# A nanobody interface on a DUF5062 protein

A loop tyrosine, approached by both charged and hydrophobic nanobody side chains, was the most distinctive residue of this site on the target, a DUF5062 domain-containing protein from Alteromonadaceae. All structures and binding effects described here were computed, not measured.

Target sequence: MKKLKNEQQLLKMAISVGETYAKNRGYDGFSQTMGQKEKVEIIYRLLVNDKLITALGNDSEDLLSMKHRLAVWIKNKLPANHALLK

Starting nanobody: QVQLVESGGGLVQAGGSLRLSCAASGISLKKSIMAWYRQDPGKQRALVARIIGSLLIKYDDSVKGRFTISRDNAKNTVHLQMNSLKPEDTAVYYCNAHDFSRGRDYWGQGTQVTVSS

A model of the two together, with the target as the first chain:
């Protein structure tokens, strides 16, 4: 798995956008005390359920890979001239 | 083998309550998205409630405030508490699991809920 440029910043954005996406789809339950690990897993599963990203393989479903999948997801939504993409 | 078994359905008067349970074997519900669906004759299954992770929950608008989905990962079960039941809640209710370990959905055989006026 190859890390993206600015992957940690892309991940933080993906979590924020993912929370907004979930709320717009009628989900409740995110809290400010919820840890990043739990948010990443929930958002990953929601995005797979809604077919916005493809599922990781059975042997590849770990936290690091979920984080990377979310970062790729948000990278693909950004305009090419975005500061995080250079 | 993966198996989902619903229970707790039956006949109840309007205004009453039922608690549906779904027991899973052969999969871990902790890594699954769990849901309850209903089906009317001749129609597609419709989402009633979905729970993602420990606390992210969505309800159909018609049941919000009356039904509560919950999960017990230690017992590998999911529940639907159905309060203030109305005749229009009459349907077959199905437990659904999307299992990320196997990349597929599993369904129970359904449990009938009948609400009389």

Numbering runs sequentially along each chain, without an antibody numbering scheme. That tyrosine, the target's Tyr27, met Arg50, Ile52, Leu56 and Lys58 of the binder's CDR2 loop, while CDR1 and CDR3 lay against the target helix carrying Arg45, Val48 and Asn49. Each candidate carried mutations in the binder and was compared with the template, the best design at that point.

## The target's Asp28 loop and Arg45 helix

For the candidate combining isoleucine 57 to phenylalanine with arginine 102 to methionine, predicted affinity declined. The binder's Ile57 had formed a backbone hydrogen bond with target Asp28, while Arg102 only grazed target Asn58. No reliable pose emerged, leaving the cause unclear.

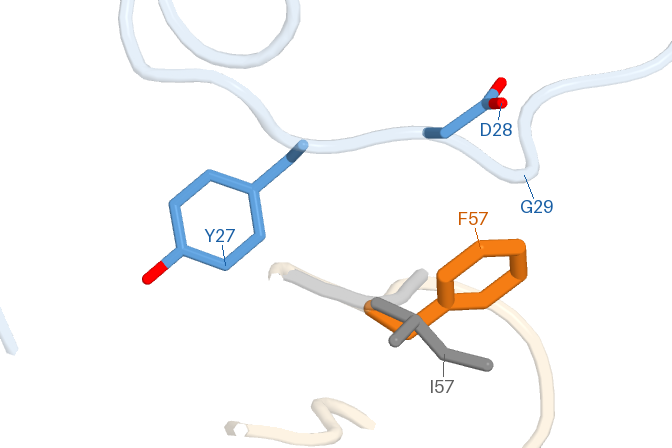
Isoleucine 57 to phenylalanine near target Tyr27, Asp28 and Gly29, with the old side chain gray, the new one orange and target residues blue. The close-ups each come from a single predicted structure, whose polar contacts are dashed; the text counts only contacts that most of the models share.

Phenylalanine 100 to threonine with serine 101 to alanine made the binder stick far more tightly in the model. Thr100 kept the ring's contacts with target Arg45 and Val48 and added a hydrogen bond to Arg45, while Ala101 settled against target Asn58, which serine had only brushed. Threonine's pairing of a methyl and a hydroxyl plausibly suited this partly polar surface, although either mutation could have contributed. This candidate became the template.

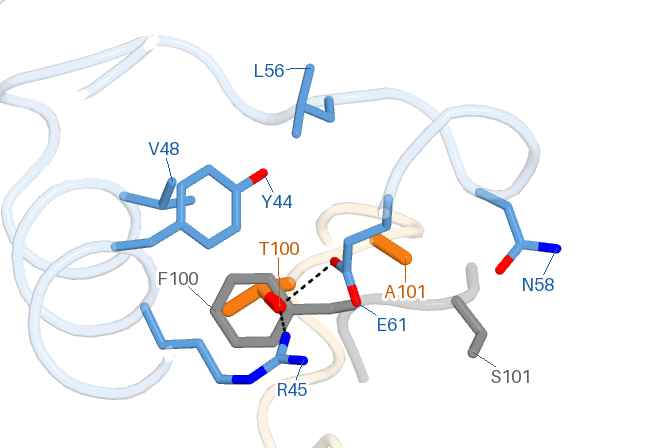
Phenylalanine 100 to threonine and serine 101 to alanine near target Arg45, Val48 and Asn58.

Predicted engagement waned with leucine 56 to isoleucine, isoleucine 57 to threonine and lysine 58 to valine. Ile56 traded target Asp28 for Met34, and Thr57 retained the backbone bond. Val58 lacked lysine's hydrogen bond to the target's Arg25 backbone, and binder Ser54 lost its bond to target Glu38. Those polar losses may explain the decline.

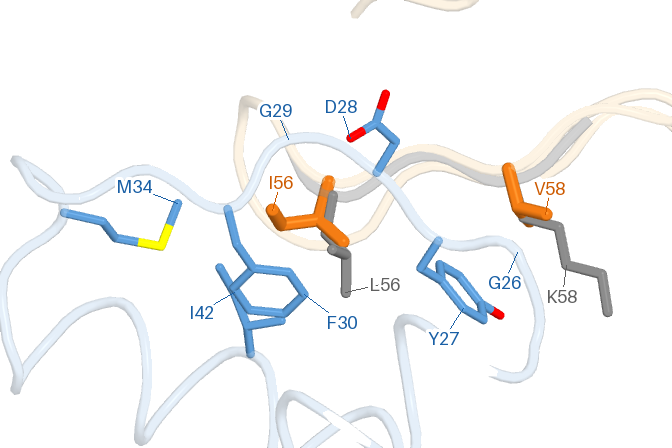
Leucine 56 to isoleucine and lysine 58 to valine near target Gly26, Tyr27 and Met34.

Following isoleucine 52 to leucine and glycine 53 to aspartate, the binder was expected to bind far less tightly. Ile52 had nestled against target Tyr27, Ile42 and Leu46, with Gly53 skimming Ile42. Altered branching or a charge beside this hydrophobic patch could have been disruptive, but the new pose was too uncertain to tell.

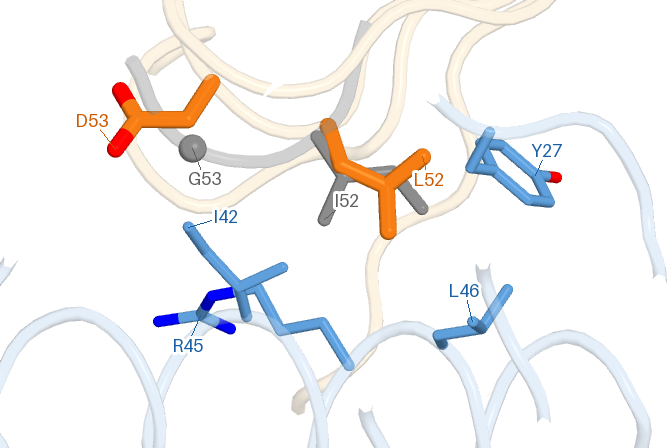
Isoleucine 52 to leucine and glycine 53 to aspartate near target Tyr27, Ile42 and Leu46.

For lysine 58 to leucine with alanine 101 to threonine, computed affinity fell. Thr101 gained a hydrogen bond to target Glu61. Leu58 still lay against target Gly26 and Tyr27 but had no amine to offer the Arg25 backbone, a loss that may have outweighed the gain.

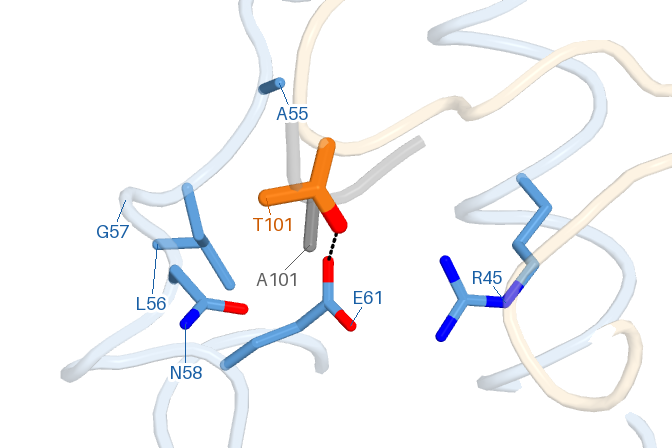
Alanine 101 to threonine near target Asn58 and Glu61.

Lysine 31 to isoleucine with leucine 55 to lysine was predicted to loosen binding greatly. The binder's Lys31 had bonded to target Arg45 through its backbone, and Leu55 had only lightly touched target Asp28 and Gly29. The candidate could not be placed reliably, and the earlier contacts did not explain why.

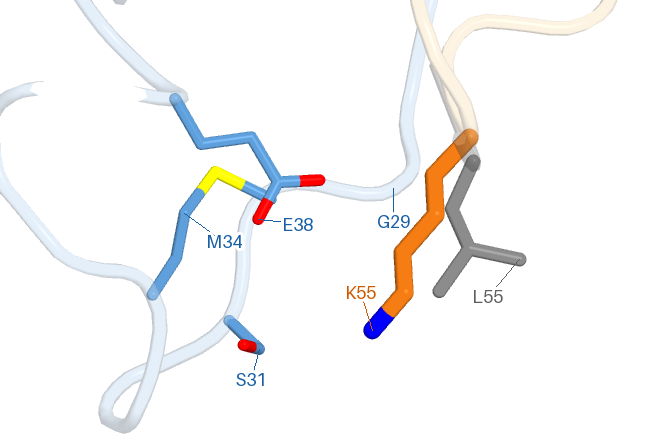
Leucine 55 to lysine near target Gly29, Met34 and Glu38.

## The surface around target Tyr27 and the CDR3 contacts

Modelled engagement dropped sharply with leucine 56 to alanine and lysine 58 to isoleucine. Leucine had spanned the target's Tyr27 to Phe30 stretch and Ile42, whereas alanine reached only Ile42, probably leaving this surface underfilled. Hydrogen bonds from binder position 58 to target Arg25 and from binder Arg50 to target Tyr27 also disappeared, though binder Leu55 gained contact with target Gly29.

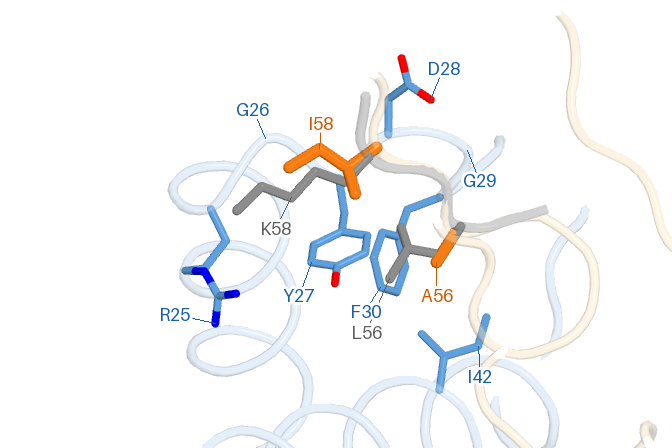
Leucine 56 to alanine and lysine 58 to isoleucine near target Arg25, Tyr27, Phe30 and Ile42.

Following threonine 100 to alanine, alanine 101 to asparagine and arginine 102 to isoleucine, predicted binding was far weaker. Ala100 retained target Val48 but lost both packing and hydrogen bonding with Arg45, and Ile102 made no lasting contact. New bonds from Asn101 to target Asn58 and Glu61 apparently did not compensate.

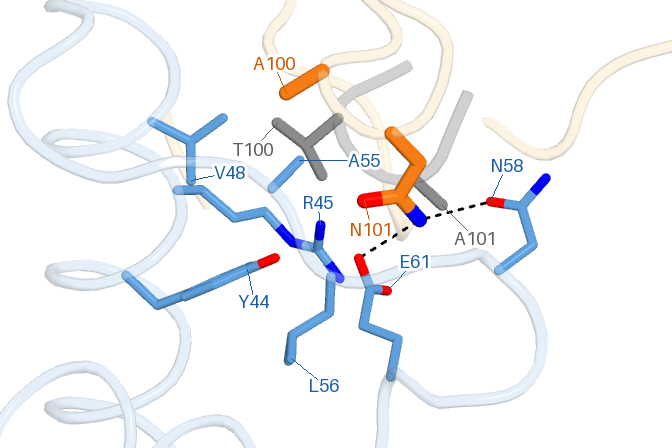
Threonine 100 to alanine and alanine 101 to asparagine near target Arg45, Val48, Asn58 and Glu61.

For leucine 56 to glutamate, lysine 58 to arginine and arginine 102 to methionine, computed affinity declined steeply. No dependable pose was found. A carboxylate would be expected to fit poorly where leucine had met target Phe30 and Ile42, close to acidic Asp28, but its effect was not isolated.

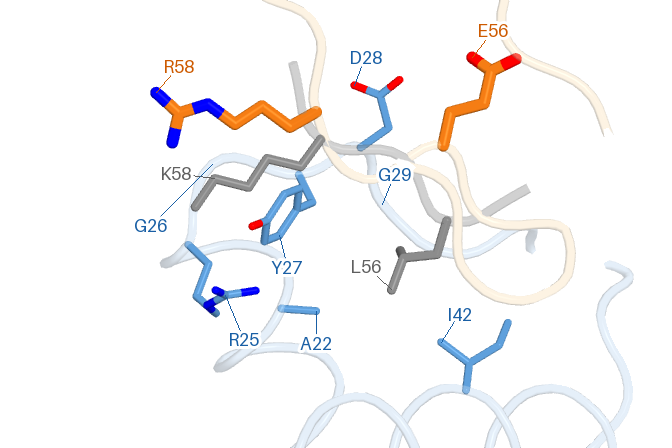
Leucine 56 to glutamate and lysine 58 to arginine near target Arg25, Tyr27, Asp28 and Ile42.

Leucine 56 to glycine with lysine 58 to isoleucine made the modelled binder hold far less tightly. Its placement was uncertain, but the mutations removed both the hydrophobic side chain beside target Tyr27 and the amine that had reached the target's Arg25 backbone.

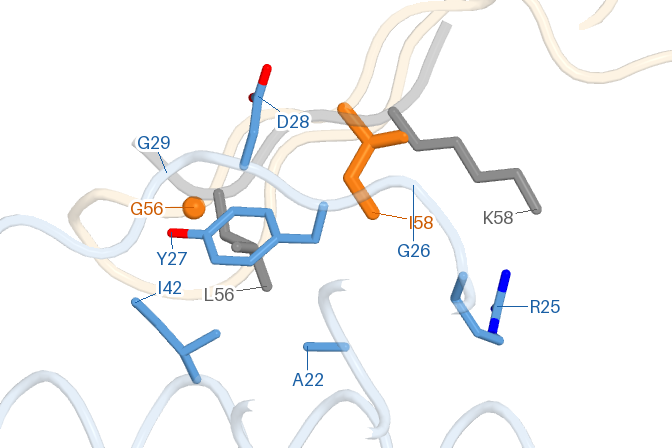
Leucine 56 to glycine and lysine 58 to isoleucine near target Arg25, Tyr27 and Ile42.

Predicted engagement waned greatly with lysine 31 to aspartate, isoleucine 33 to aspartate and arginine 102 to tyrosine. The binder's Ile33 had rested against target Arg45 and Asn49. Although aspartate can pair with arginine, no convincing complex formed, perhaps because nonpolar packing mattered more here.

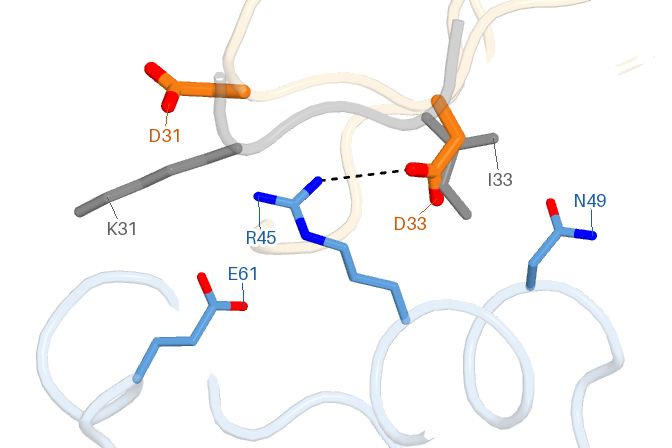
Lysine 31 to aspartate and isoleucine 33 to aspartate near target Arg45, Asn49 and Glu61.

Following isoleucine 52 to methionine, threonine 100 to tryptophan and arginine 102 to threonine, expected binding was much weaker. The pose was unresolved. Compact, branched residues facing target Ile42 and Arg45 had given way to a flexible chain and a bulky ring, either of which might have fitted poorly.

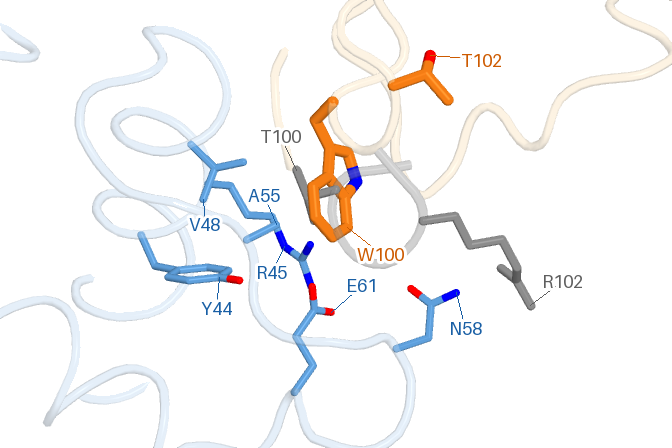
Threonine 100 to tryptophan and arginine 102 to threonine near target Arg45, Val48 and Asn58.

## The target's Met34 edge and helical face

For leucine 55 to serine, leucine 56 to isoleucine and isoleucine 57 to threonine, predicted affinity improved. Ser55 added faint contacts with target Met34 and Glu38, Ile56 reached Met34, and Thr57 preserved the backbone bond to target Asp28. The latter two mutations had earlier fared worse alongside valine 58, suggesting that retaining Lys58, introducing Ser55, or both made the difference. This candidate became the template.

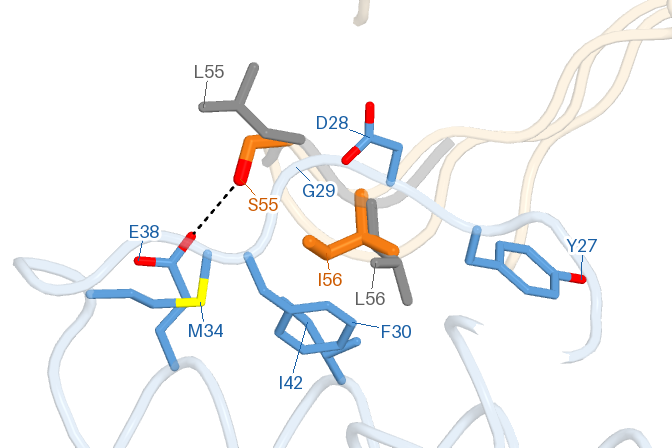
Leucine 55 to serine and leucine 56 to isoleucine near target Tyr27, Phe30, Met34 and Glu38.

Serine 55 to tyrosine with isoleucine 56 to glycine loosened the predicted hold. Tyr55 leaned against target Met34 and Glu38, but Gly56 only skimmed Tyr27, Asp28 and Ile42. Binder Ile52 gained contact with target Arg45, while Lys31 and His98 lost packing and Ser54 lost its bond to target Glu38. The new ring seemingly could not replace the bulk at position 56.

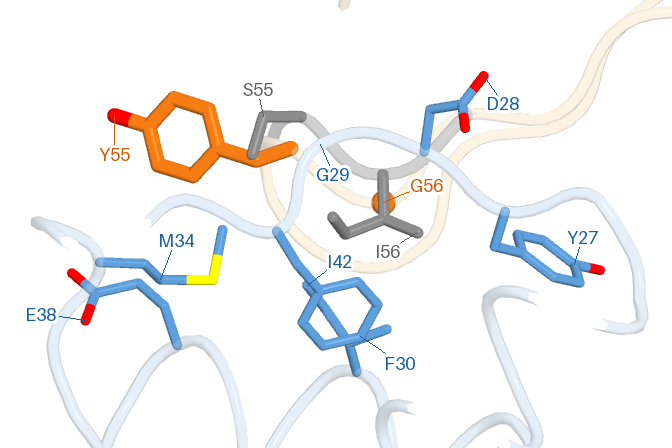
Serine 55 to tyrosine and isoleucine 56 to glycine near target Tyr27, Met34, Glu38 and Ile42.

Computed engagement weakened with isoleucine 52 to valine and alanine 101 to aspartate. The shorter Val52 no longer reached target Leu46. Asp101 formed a salt bridge with target Arg45 but also approached target Glu61, so repulsion may have offset the attraction.

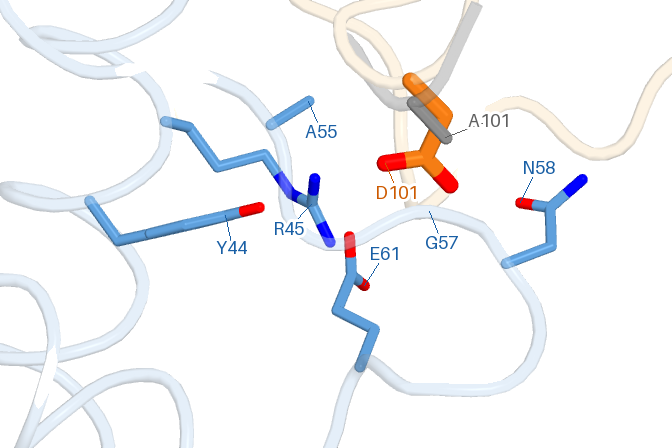
Alanine 101 to aspartate near target Arg45, Asn58 and Glu61.

Following histidine 98 to phenylalanine and glycine 103 to asparagine, the binder was predicted to bind more tightly. Phe98 extended histidine's contact with target Asn49 to the hydrophobic Val48, and Asn103 reached target Ala55, where glycine had made no steady contact. Binder Thr100 gained a hydrogen bond to target Glu61, and the Ala101 backbone bonded to target Asn58 and Glu61, although Lys31 lost packing against target Arg45. The pair appeared to seat CDR3 more closely and was carried into the template.

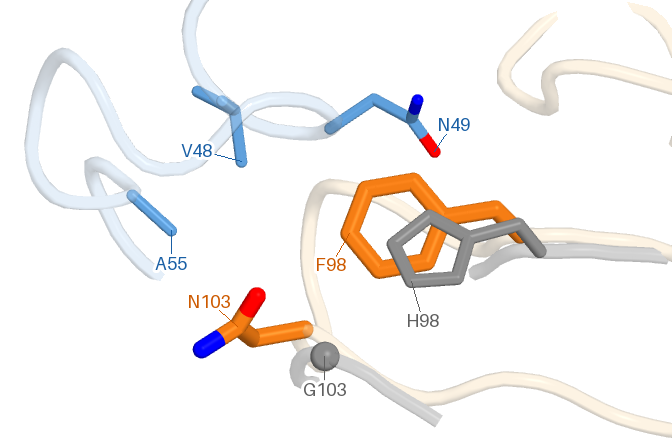
Histidine 98 to phenylalanine and glycine 103 to asparagine near target Val48, Asn49 and Ala55.

For isoleucine 52 to tyrosine with lysine 58 to leucine, modelled affinity fell sharply. No trustworthy pose remained. Tyrosine may have crowded the space among target Tyr27, Ile42 and Leu46, while leucine could not supply the bond to Arg25.

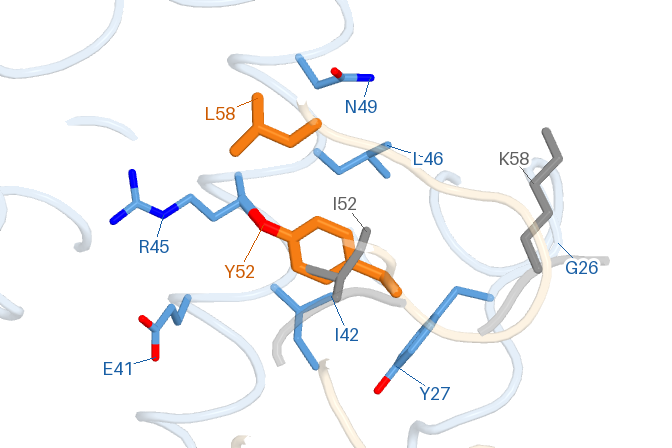
Isoleucine 52 to tyrosine and lysine 58 to leucine near target Tyr27, Ile42 and Leu46.

Arginine 50 to serine, glycine 53 to glutamine and lysine 58 to tyrosine made predicted binding far looser. The nanobody shifted, and none of the new residues kept a steady target contact. Losing the hydrogen bonds to target Tyr27 and Arg25 may have released CDR2.

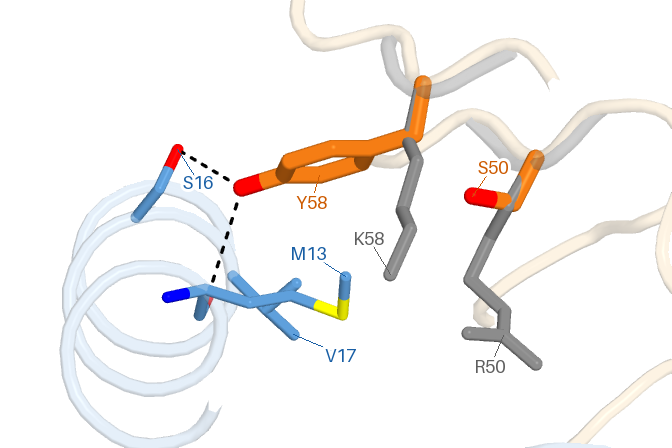
Arginine 50 to serine and lysine 58 to tyrosine, with the old binder overlaid on the new pose, near target Met13, Ser16 and Val17.

## The complete interface

The best design was the template that acquired Phe98 and Asn103, retaining Ser55, Ile56, Thr57, Thr100 and Ala101 from earlier candidates. Its interface was modelled with confidence, and its predicted binding far exceeded that of the start.

Final nanobody: QVQLVESGGGLVQAGGSLRLSCAASGISLKKSIMAWYRQDPGKQRALVARIIGSSITKYDDSVKGRFTISRDNAKNTVHLQMNSLKPEDTAVYYCNAFDTARNRDYWGQGTQVTVSS

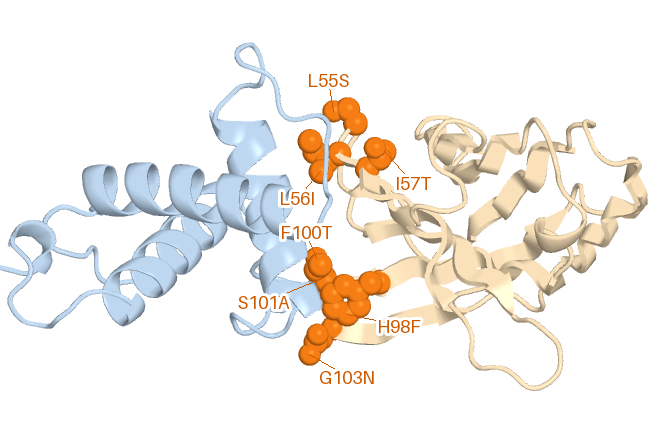
The final complex, with the target pale blue, the binder pale orange and side chains that differ from the start as orange spheres.

The predictions favored hydrophobic packing around target Tyr27 and Ile42, supplied by isoleucine at binder position 52 and leucine or isoleucine at 56. Hydrogen bonds framed this patch: binder Arg50 to target Tyr27, Ser54 to Glu38, Lys58 to the Arg25 backbone, and the position 57 backbone to Asp28. Around target Arg45, Val48 and Asn49, the preferred binder offered the backbone at 31, isoleucine at 33, phenylalanine at 98 and a small hydroxyl-bearing side chain at 100, with alanine at 101 and asparagine at 103 against the neighboring loop.

The predictions disfavored candidates that replaced Ile52 or Lys58, shrank or charged position 56, or placed aspartate at 33, 53 or 101. Because mutations always came in groups, these preferences are inferences about combinations.